# Fitting a nanobody to a toxin from Vandammella animalimorsus

A surface that mixes oily and charged side chains poses a chemical problem: a binder has to cover the oily ones without cutting the charged ones off from water, unless it supplies polar partners for them. Our site, a largely helical surface on a toxin from Vandammella animalimorsus, is such a mixture. No experiment stands behind the structures or binding outcomes described here; all are computed.

Target sequence: MPVNYQLTNQAVADLASIWEYSANQWGIAQAERYVRLIDQACQALGAGRLQGQSAEAIRSGYHKYVIGQHLLFYRHQGSNPLLIVRILHQRMDAARHLE

Starting nanobody (VHH): EVQLVESGGGLVQPGGSLRLSCAASGYTSSLGIMGWYRQAPGKGREFVAAIFGEVFTIYADSVKGRFTISRDNSKNTVYLQMNSLRAEDTAVYYCAARRAGSGRFDYWGQGTQVTVSS

Predicted structure:
């Protein structure tokens, strides 16, 4: 499979927290399904099969995509795979959590 | 108390392979996520790979296609198969684990040295 996206270190931590919260709330099987749903969305965004909305008002060059209860914040990296910068709960203040 | 012990490091030529192991002992039933980080001299600790539960894996871009993380729950052990090694893979490799609900990696091993040199 071609590499369609990359995660920042912060996005890796975001994904880990999402899995743990989901496992505590819904059990391990549901947490794995939810995280795989997030992975599938990231792959589709990186491959161009999905497109998010501009998040220019928050950070120049950033885009966002809603998946489940979370927002994927990402940017393009020229010829490199799409970069997932953060995976934040929809109620979080994205401007304070993006760099 | 959880303890993580890495093994399998060593000196290897470029293009070679190594398999790292991380044995978890103590109260391990609540470890949902295990992973590998590395630290080269003079640099910060860098994410390498993680396994969520039993099957879902993620990798740093620099190692995708070359490294494989796996987990054997019957032995409470996580592995990192490292193929096609390069000089830039030289680092101390640390096993890390997160307890469910903790919000961060709470447990770290002492590290095992991997040196890729001709």
């Amino acid at each position: 499979m071609p590499v369609n996206y990359q995660l920042t270190n912060q996005a890796v931590a975001d994904l880990a927290s999402i899995w743990e919260y989901s496992a505590n709330q819904w059990g391990i099987a549901q947490a794995e399904r939810y995280v795989r749903l997030i992975d599938q969305a990231c792959q589709a965004l990186g491959a161009g099969r999905l497109q998010g909305q501009s998040a220019e008002a928050i950070r120049s060059g950033y885009h966002k995509y809603v998946i489940g209860q979370h927002l994927l914040f990402y940017r393009h990296q020229g010829s490199n795979p799409l970069l997932i910068v953060r995976i934040l709960h929809q109620r979080m203040d994205a401007a304070r959590h993006l760099e | 108390e959880v303890q993580l012990v890495e093994s399998g490091g060593g000196l290897v030529q470029p293009g070679g392979s190594l398999r790292l192991s991380c044995a978890a002992s103590g109260y391990t039933s609540s470890l949902g996520i295990m992973g590998w980080y590395r630290q080269a001299p003079g640099k910060g600790r860098e994410f390498v790979a993680a396994i969520f539960g039993e099957v879902f894996t993620i990798y740093a871009d620099s190692v995708k296609g070359r490294f494989t993380i796996s987990r054997d729950n019957s032995k409470n052990t996580v592995y990192l198969q490292m193929n096609s090694l390069r000089a830039e893979d030289t680092a101390v490799y640390y096993c890390a684990a997160r307890r469910a609900g903790s919000g961060r990696f709470d447990y770290w091993g002492q590290g095992t040295q991997v040196t890729v040199s001709s």

Numbering runs sequentially along each chain and follows no antibody scheme. At the start, the binder's CDR1 residue I33 and CDR2 residues F52 and I58 together cover target V12, L15, A16, W19 and E20, while binder F56 rests on target V35, R36 and D39. In CDR3, R98 forms a salt bridge with target E20 and a hydrogen bond to target S17. Each new design is built from, and compared with, the best so far, which we call the working design.

## CDR2 and the target's helices

If we introduce F56V+I58W+R98Q+R99K, the prediction is looser binding. No reliable pose emerges, so we can reason only from the old contacts. The mutations shrink the ring lying on target V35, add bulk over target V12 and L15, and remove the charge paired with target E20. Any of these could be responsible.

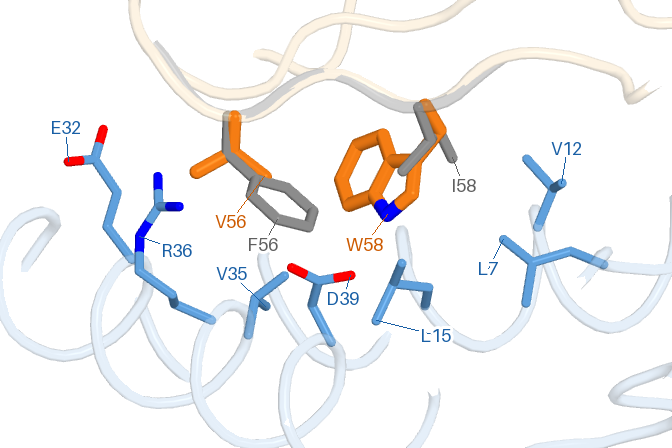
I58W and F56V near target V12, L15, V35 and D39, with the variant laid onto the earlier pose; close-ups show old side chains in gray, new ones in orange and target residues in blue. In every panel, a dashed line is a polar contact in that particular model; some don't hold up in repeat predictions, and the text doesn't count them.

Due to V55R, the modelled interaction is reinforced. The CDR2 valine only grazes target E32 and R36, whereas arginine forms a salt bridge with E32. Its length and positive charge probably turn an idle position into a useful one. V55R enters the working design.

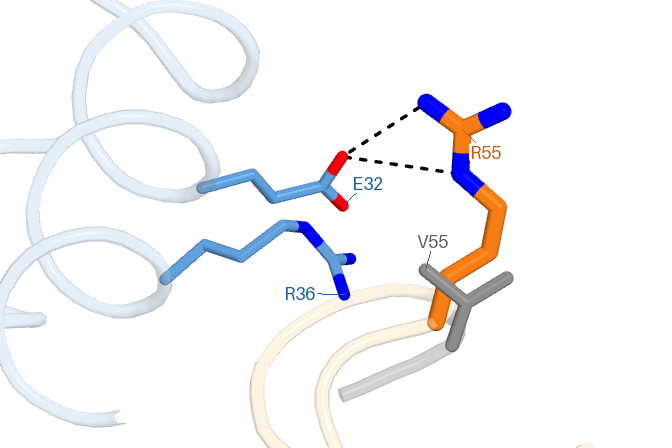
V55R with target E32 and R36.

F52W+F56I likely makes the binder much looser than the working design, and its placement becomes uncertain. Both CDR2 phenylalanines have established contacts: tryptophan may crowd the space over target L15, A16 and W19, and isoleucine may cover target V35 less well than a flat ring.

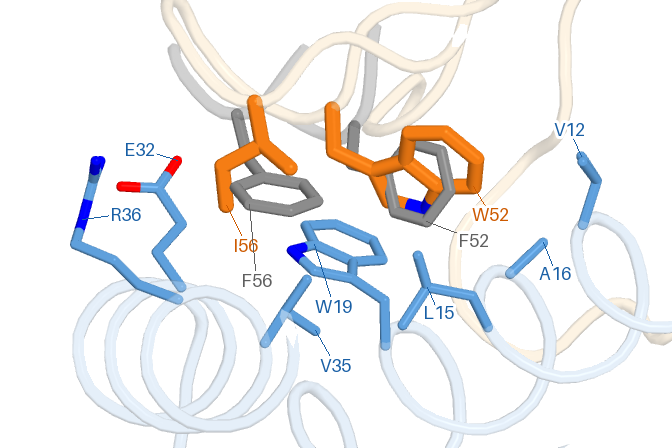
F52W and F56I with target L15, A16, W19, V35 and neighbours.

Following G53F, the complex shows impaired binding in the prediction. Where the CDR2 glycine hardly meets target W19, the new ring lies against W19, E32 and V35. But the binder shifts. Its F56 gains target L7, while its I33 leaves W19, its framework F47 leaves V12 and its R55 loses the salt bridge. In this setting, the new contacts apparently do not repay the lost ones.

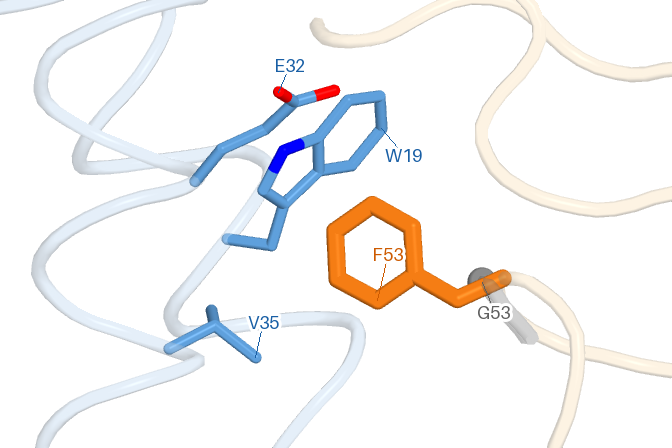
G53F with target W19, E32 and V35, the old binder laid onto the new pose.

If F52L were made, binding would probably be compromised. The smaller leucine keeps target W19 but gives up L15 and A16. Binder I33 and R98 also lose target A16, and the R55 salt bridge disappears, suggesting that the phenylalanine helps seat its neighbours in this pose.

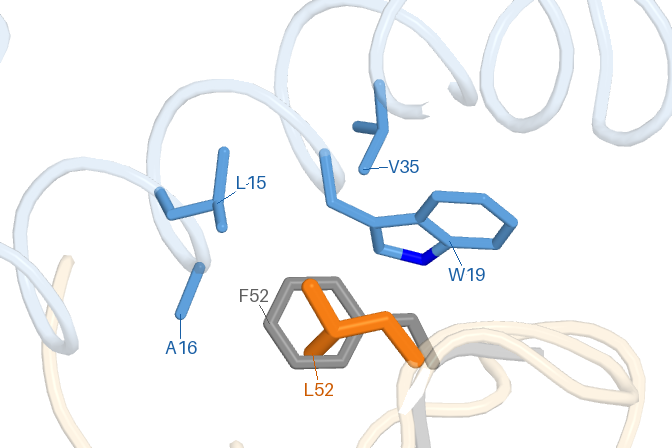
F52L with target L15, A16, W19 and V35.

## Loop residues around target W19, E20 and E32

For G32Y, predicted binding is far lower, with no dependable pose. This CDR1 glycine sits just at the edge of target W19, where there may be too little room for a large aromatic ring.

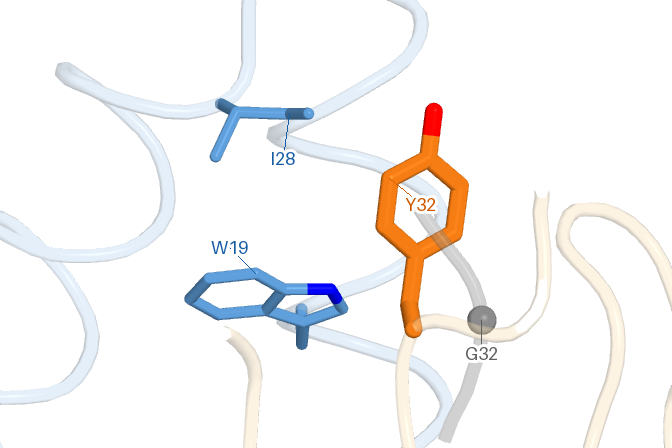
G32Y with target W19 and I28.

If we introduce G53R+G101M, we can expect much looser binding. The glycines, in CDR2 and CDR3, only skim target W19 and E20 respectively. Long side chains could clash or restrict the loops, but without a trustworthy pose the cause stays open.

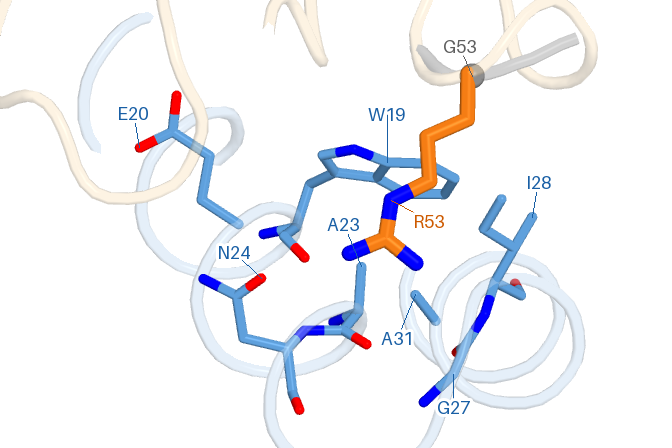
G53R near target W19, E20 and I28, with the variant laid onto the earlier pose.

Due to F56S+R99I, the computed interaction is undermined, and the binder again cannot be placed reliably. Binder R99 makes little contact with target E20, so losing the F56 ring over target V35, R36 and D39 is the more natural suspect, although the two mutations are not separated.

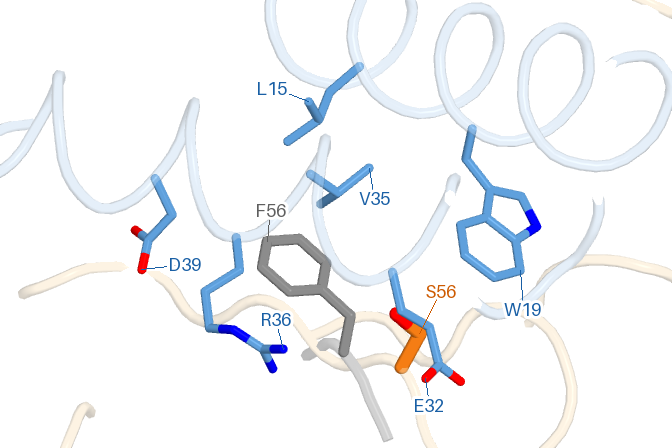
F56S with target V35, R36, D39 and neighbours.

E54A likely makes the binder looser than the working design. Removing an acid near target E32 might seem helpful, yet glutamate and alanine at this CDR2 position both barely reach it. The contacts offer no explanation, and the working design still carries only V55R.

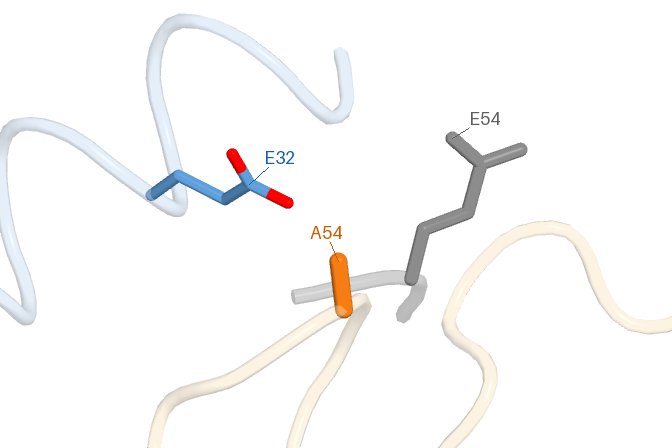
E54A with target E32.

## The CDR2 face from target N9 to D39

Following F52L+G53F+I58A+F105Y, the modelled complex shows improved binding, and the binder shifts. Its L52 covers target L15 and A16 while F53 takes W19, sharing a job that F52 did alone. Binder A58 sits against target N9 and V12, F56 gains target L7, and the backbone of binder Y59 hydrogen-bonds to N9. Binder R55 trades target E32 for D39, while I33 and F47 lose W19 and V12 respectively. CDR3 position 105 has no steady contact before or after.

F52L and G53F each lower predicted binding alone, so their effect seems to depend on context, perhaps on each other or on the room left by I58A. All four mutations are carried forward.

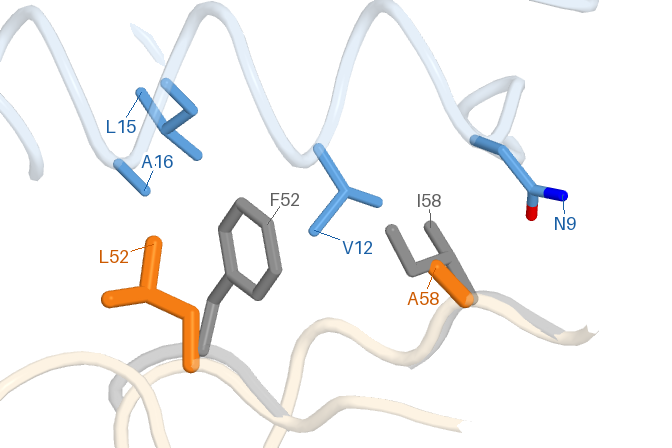
F52L and I58A with target N9, V12, L15 and A16, the old binder laid onto the new pose.

If R55Y+T57Y were made, binding would probably be severely compromised. Binder Y55 lies on target R36 and D39 but cannot form the salt bridge. Y57, replacing a threonine that brushes target V12, reaches target M1 and P2. Binder L52 swaps target A16 for W19, and I33 and F53 gain contacts too. The added packing may be a poor substitute for the charge pair.

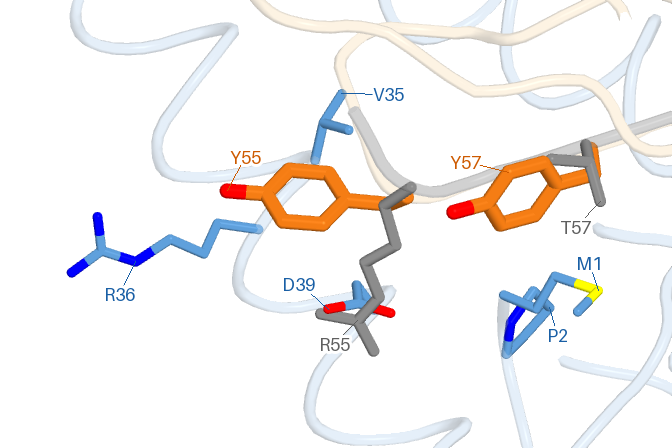
R55Y and T57Y with target M1, P2, R36 and D39, the old binder laid onto the new pose.

## CDR1 and its neighbours

For S30R+I33L, predicted binding is higher. Binder R30 packs against target I28, which the serine hardly reaches, presumably using its long hydrocarbon stem. Leucine at 33 touches target A16 just as isoleucine does. We cannot divide the credit, and both mutations join the working design.

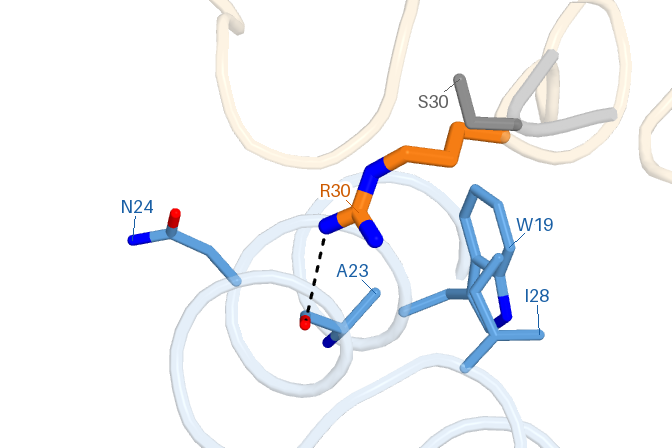
S30R with target W19, A23, N24 and I28.

If we introduce S29A+G32A+A58L+R99K, the prediction is much looser binding. Binder A32 now presses on target W19, A29 stays peripheral and L58 keeps the alanine's partners, target N9 and V12. Binder K99 loses a marginal touch on target E20, and R30 loses target I28. Crowding at 32 or 58 is plausible, but these modest changes do not clearly explain so large a drop.

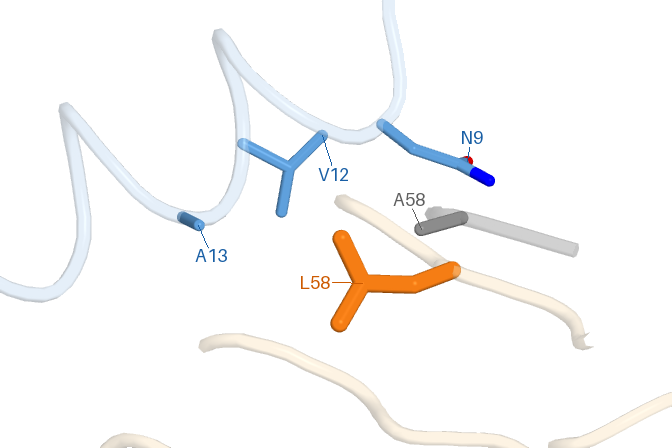
A58L with target N9, V12 and A13.

Due to L33I+A58I, the modelled interaction is badly undermined. Both mutations restore starting residues. Binder I33 only grazes target A16, and although I58 still meets target N9 and V12, the neighbouring Y59 backbone loses its hydrogen bond to N9. Binder A100 gains target E20. Isoleucine branches close to the backbone, which may fit the shifted pose poorly at either position.

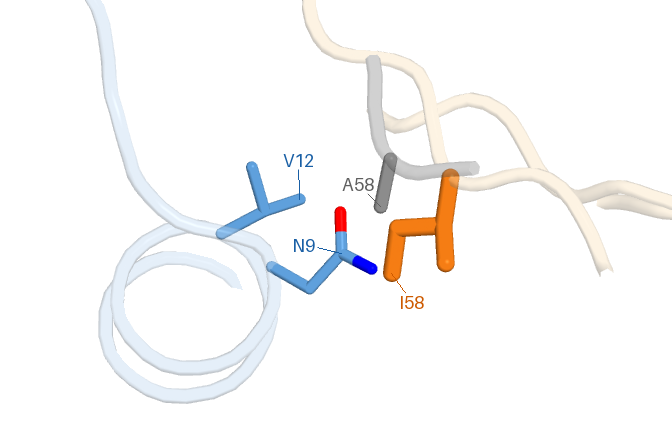
A58I with target N9 and V12.

G32S likely makes the binder tighter than the working design. The serine touches and hydrogen-bonds to target E20, and the pose shifts again. Binder L33 moves from target A16 to V12 and A13, and F47 gains target N9, while R30 leaves target I28 and F56 leaves V12. Serine seems to suit this spot because it is much smaller than tyrosine and, unlike alanine, offers the acid a hydroxyl. G32S is kept.

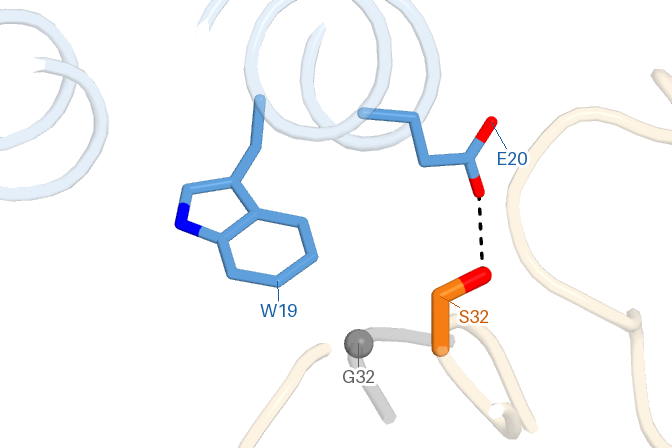
G32S with target W19 and E20.

## The hydrophobic patch and its acidic borders

Following L52R+R55Q+F56I+G101S, predicted binding is greatly impaired and no convincing pose remains. The mutations put a charge where leucine covers target L15 and A16, neutralize the partner of target D39, and remove the ring spanning target L7, L15, V35 and D39. They also alter a glycine whose backbone hydrogen-bonds to target E20. Each is a possible cause.

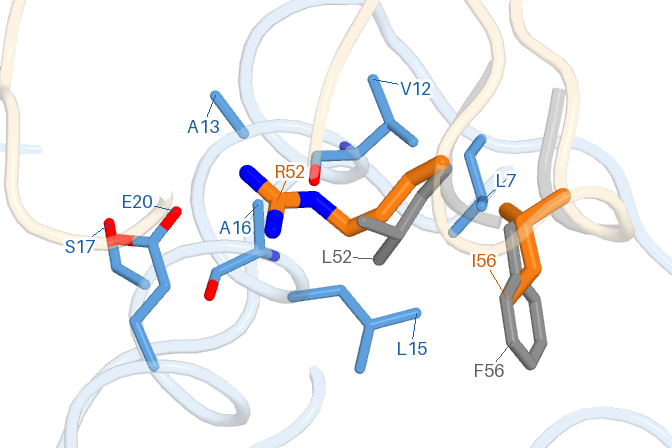
F56I and L52R near target L7, V12, L15 and A16, with the variant laid onto the earlier pose.

If L33I+R98G were made, binding would probably be severely compromised. Binder I33 keeps target V12 but loses A13, and G98 retains neither the salt bridge to target E20 nor the hydrogen bond to S17. Binder S32 also stops packing on E20 and framework K64 loses its hydrogen bond to target Q6, though A58 gains target N9. Losing the arginine is a likely cause, but L33I may contribute.

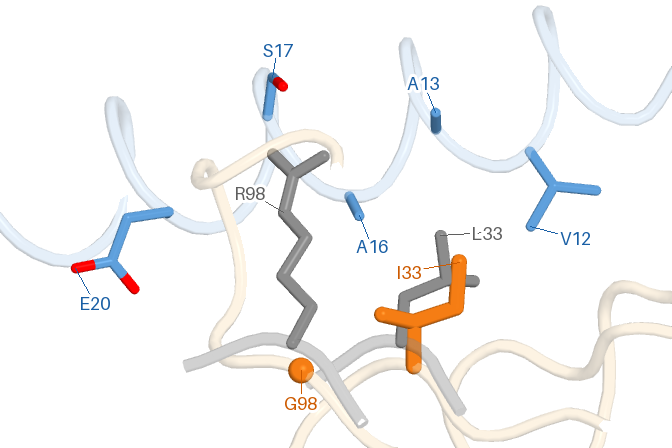
L33I and R98G with target V12, A13, A16, S17 and E20.

## What this target wants from a binder

The best design carries S30R+G32S+I33L+F52L+G53F+V55R+I58A+F105Y. It has a confidently modelled interface and is predicted to bind far better than the starting nanobody.

Final sequence: EVQLVESGGGLVQPGGSLRLSCAASGYTSRLSLMGWYRQAPGKGREFVAAILFERFTAYADSVKGRFTISRDNSKNTVYLQMNSLRAEDTAVYYCAARRAGSGRYDYWGQGTQVTVSS

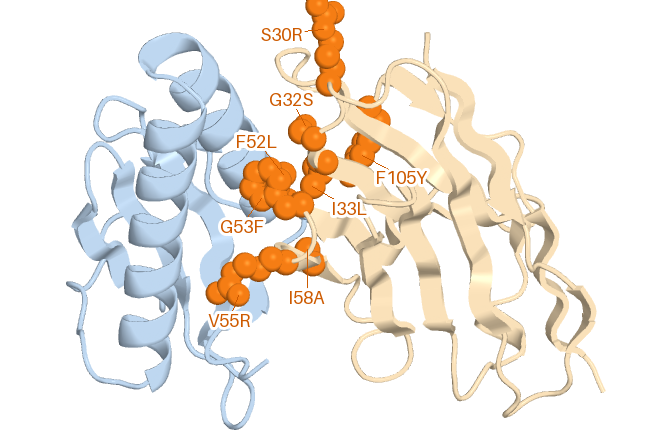
The whole final complex, with the target in pale blue, the binder in pale orange and side chains that differ from the start as orange spheres.

The predictions favor a hydrophobic centre whose pieces fit together: binder L33 on target V12 and A13, L52 on L15 and A16, F53 on W19, a small A58 against L7 and V12, and F56 across L7, L15 and V35. Leucine at 52 and phenylalanine at 53 are favored only within the combination that includes A58.

At the borders, they favor polar partners for the target's acids. Binder R55 pairs with target D39, while target E20 receives a salt bridge from binder R98 and hydrogen bonds from S32 and the G101 backbone.

They disfavor a bulky ring at binder position 32. Designs that replace F56, remove the charge at 55 or 98, return isoleucine to 33 or enlarge A58 also fare worse, though always with other mutations present. Overall, the predictions favor side chains matched in size and charge to the target over simply adding contact.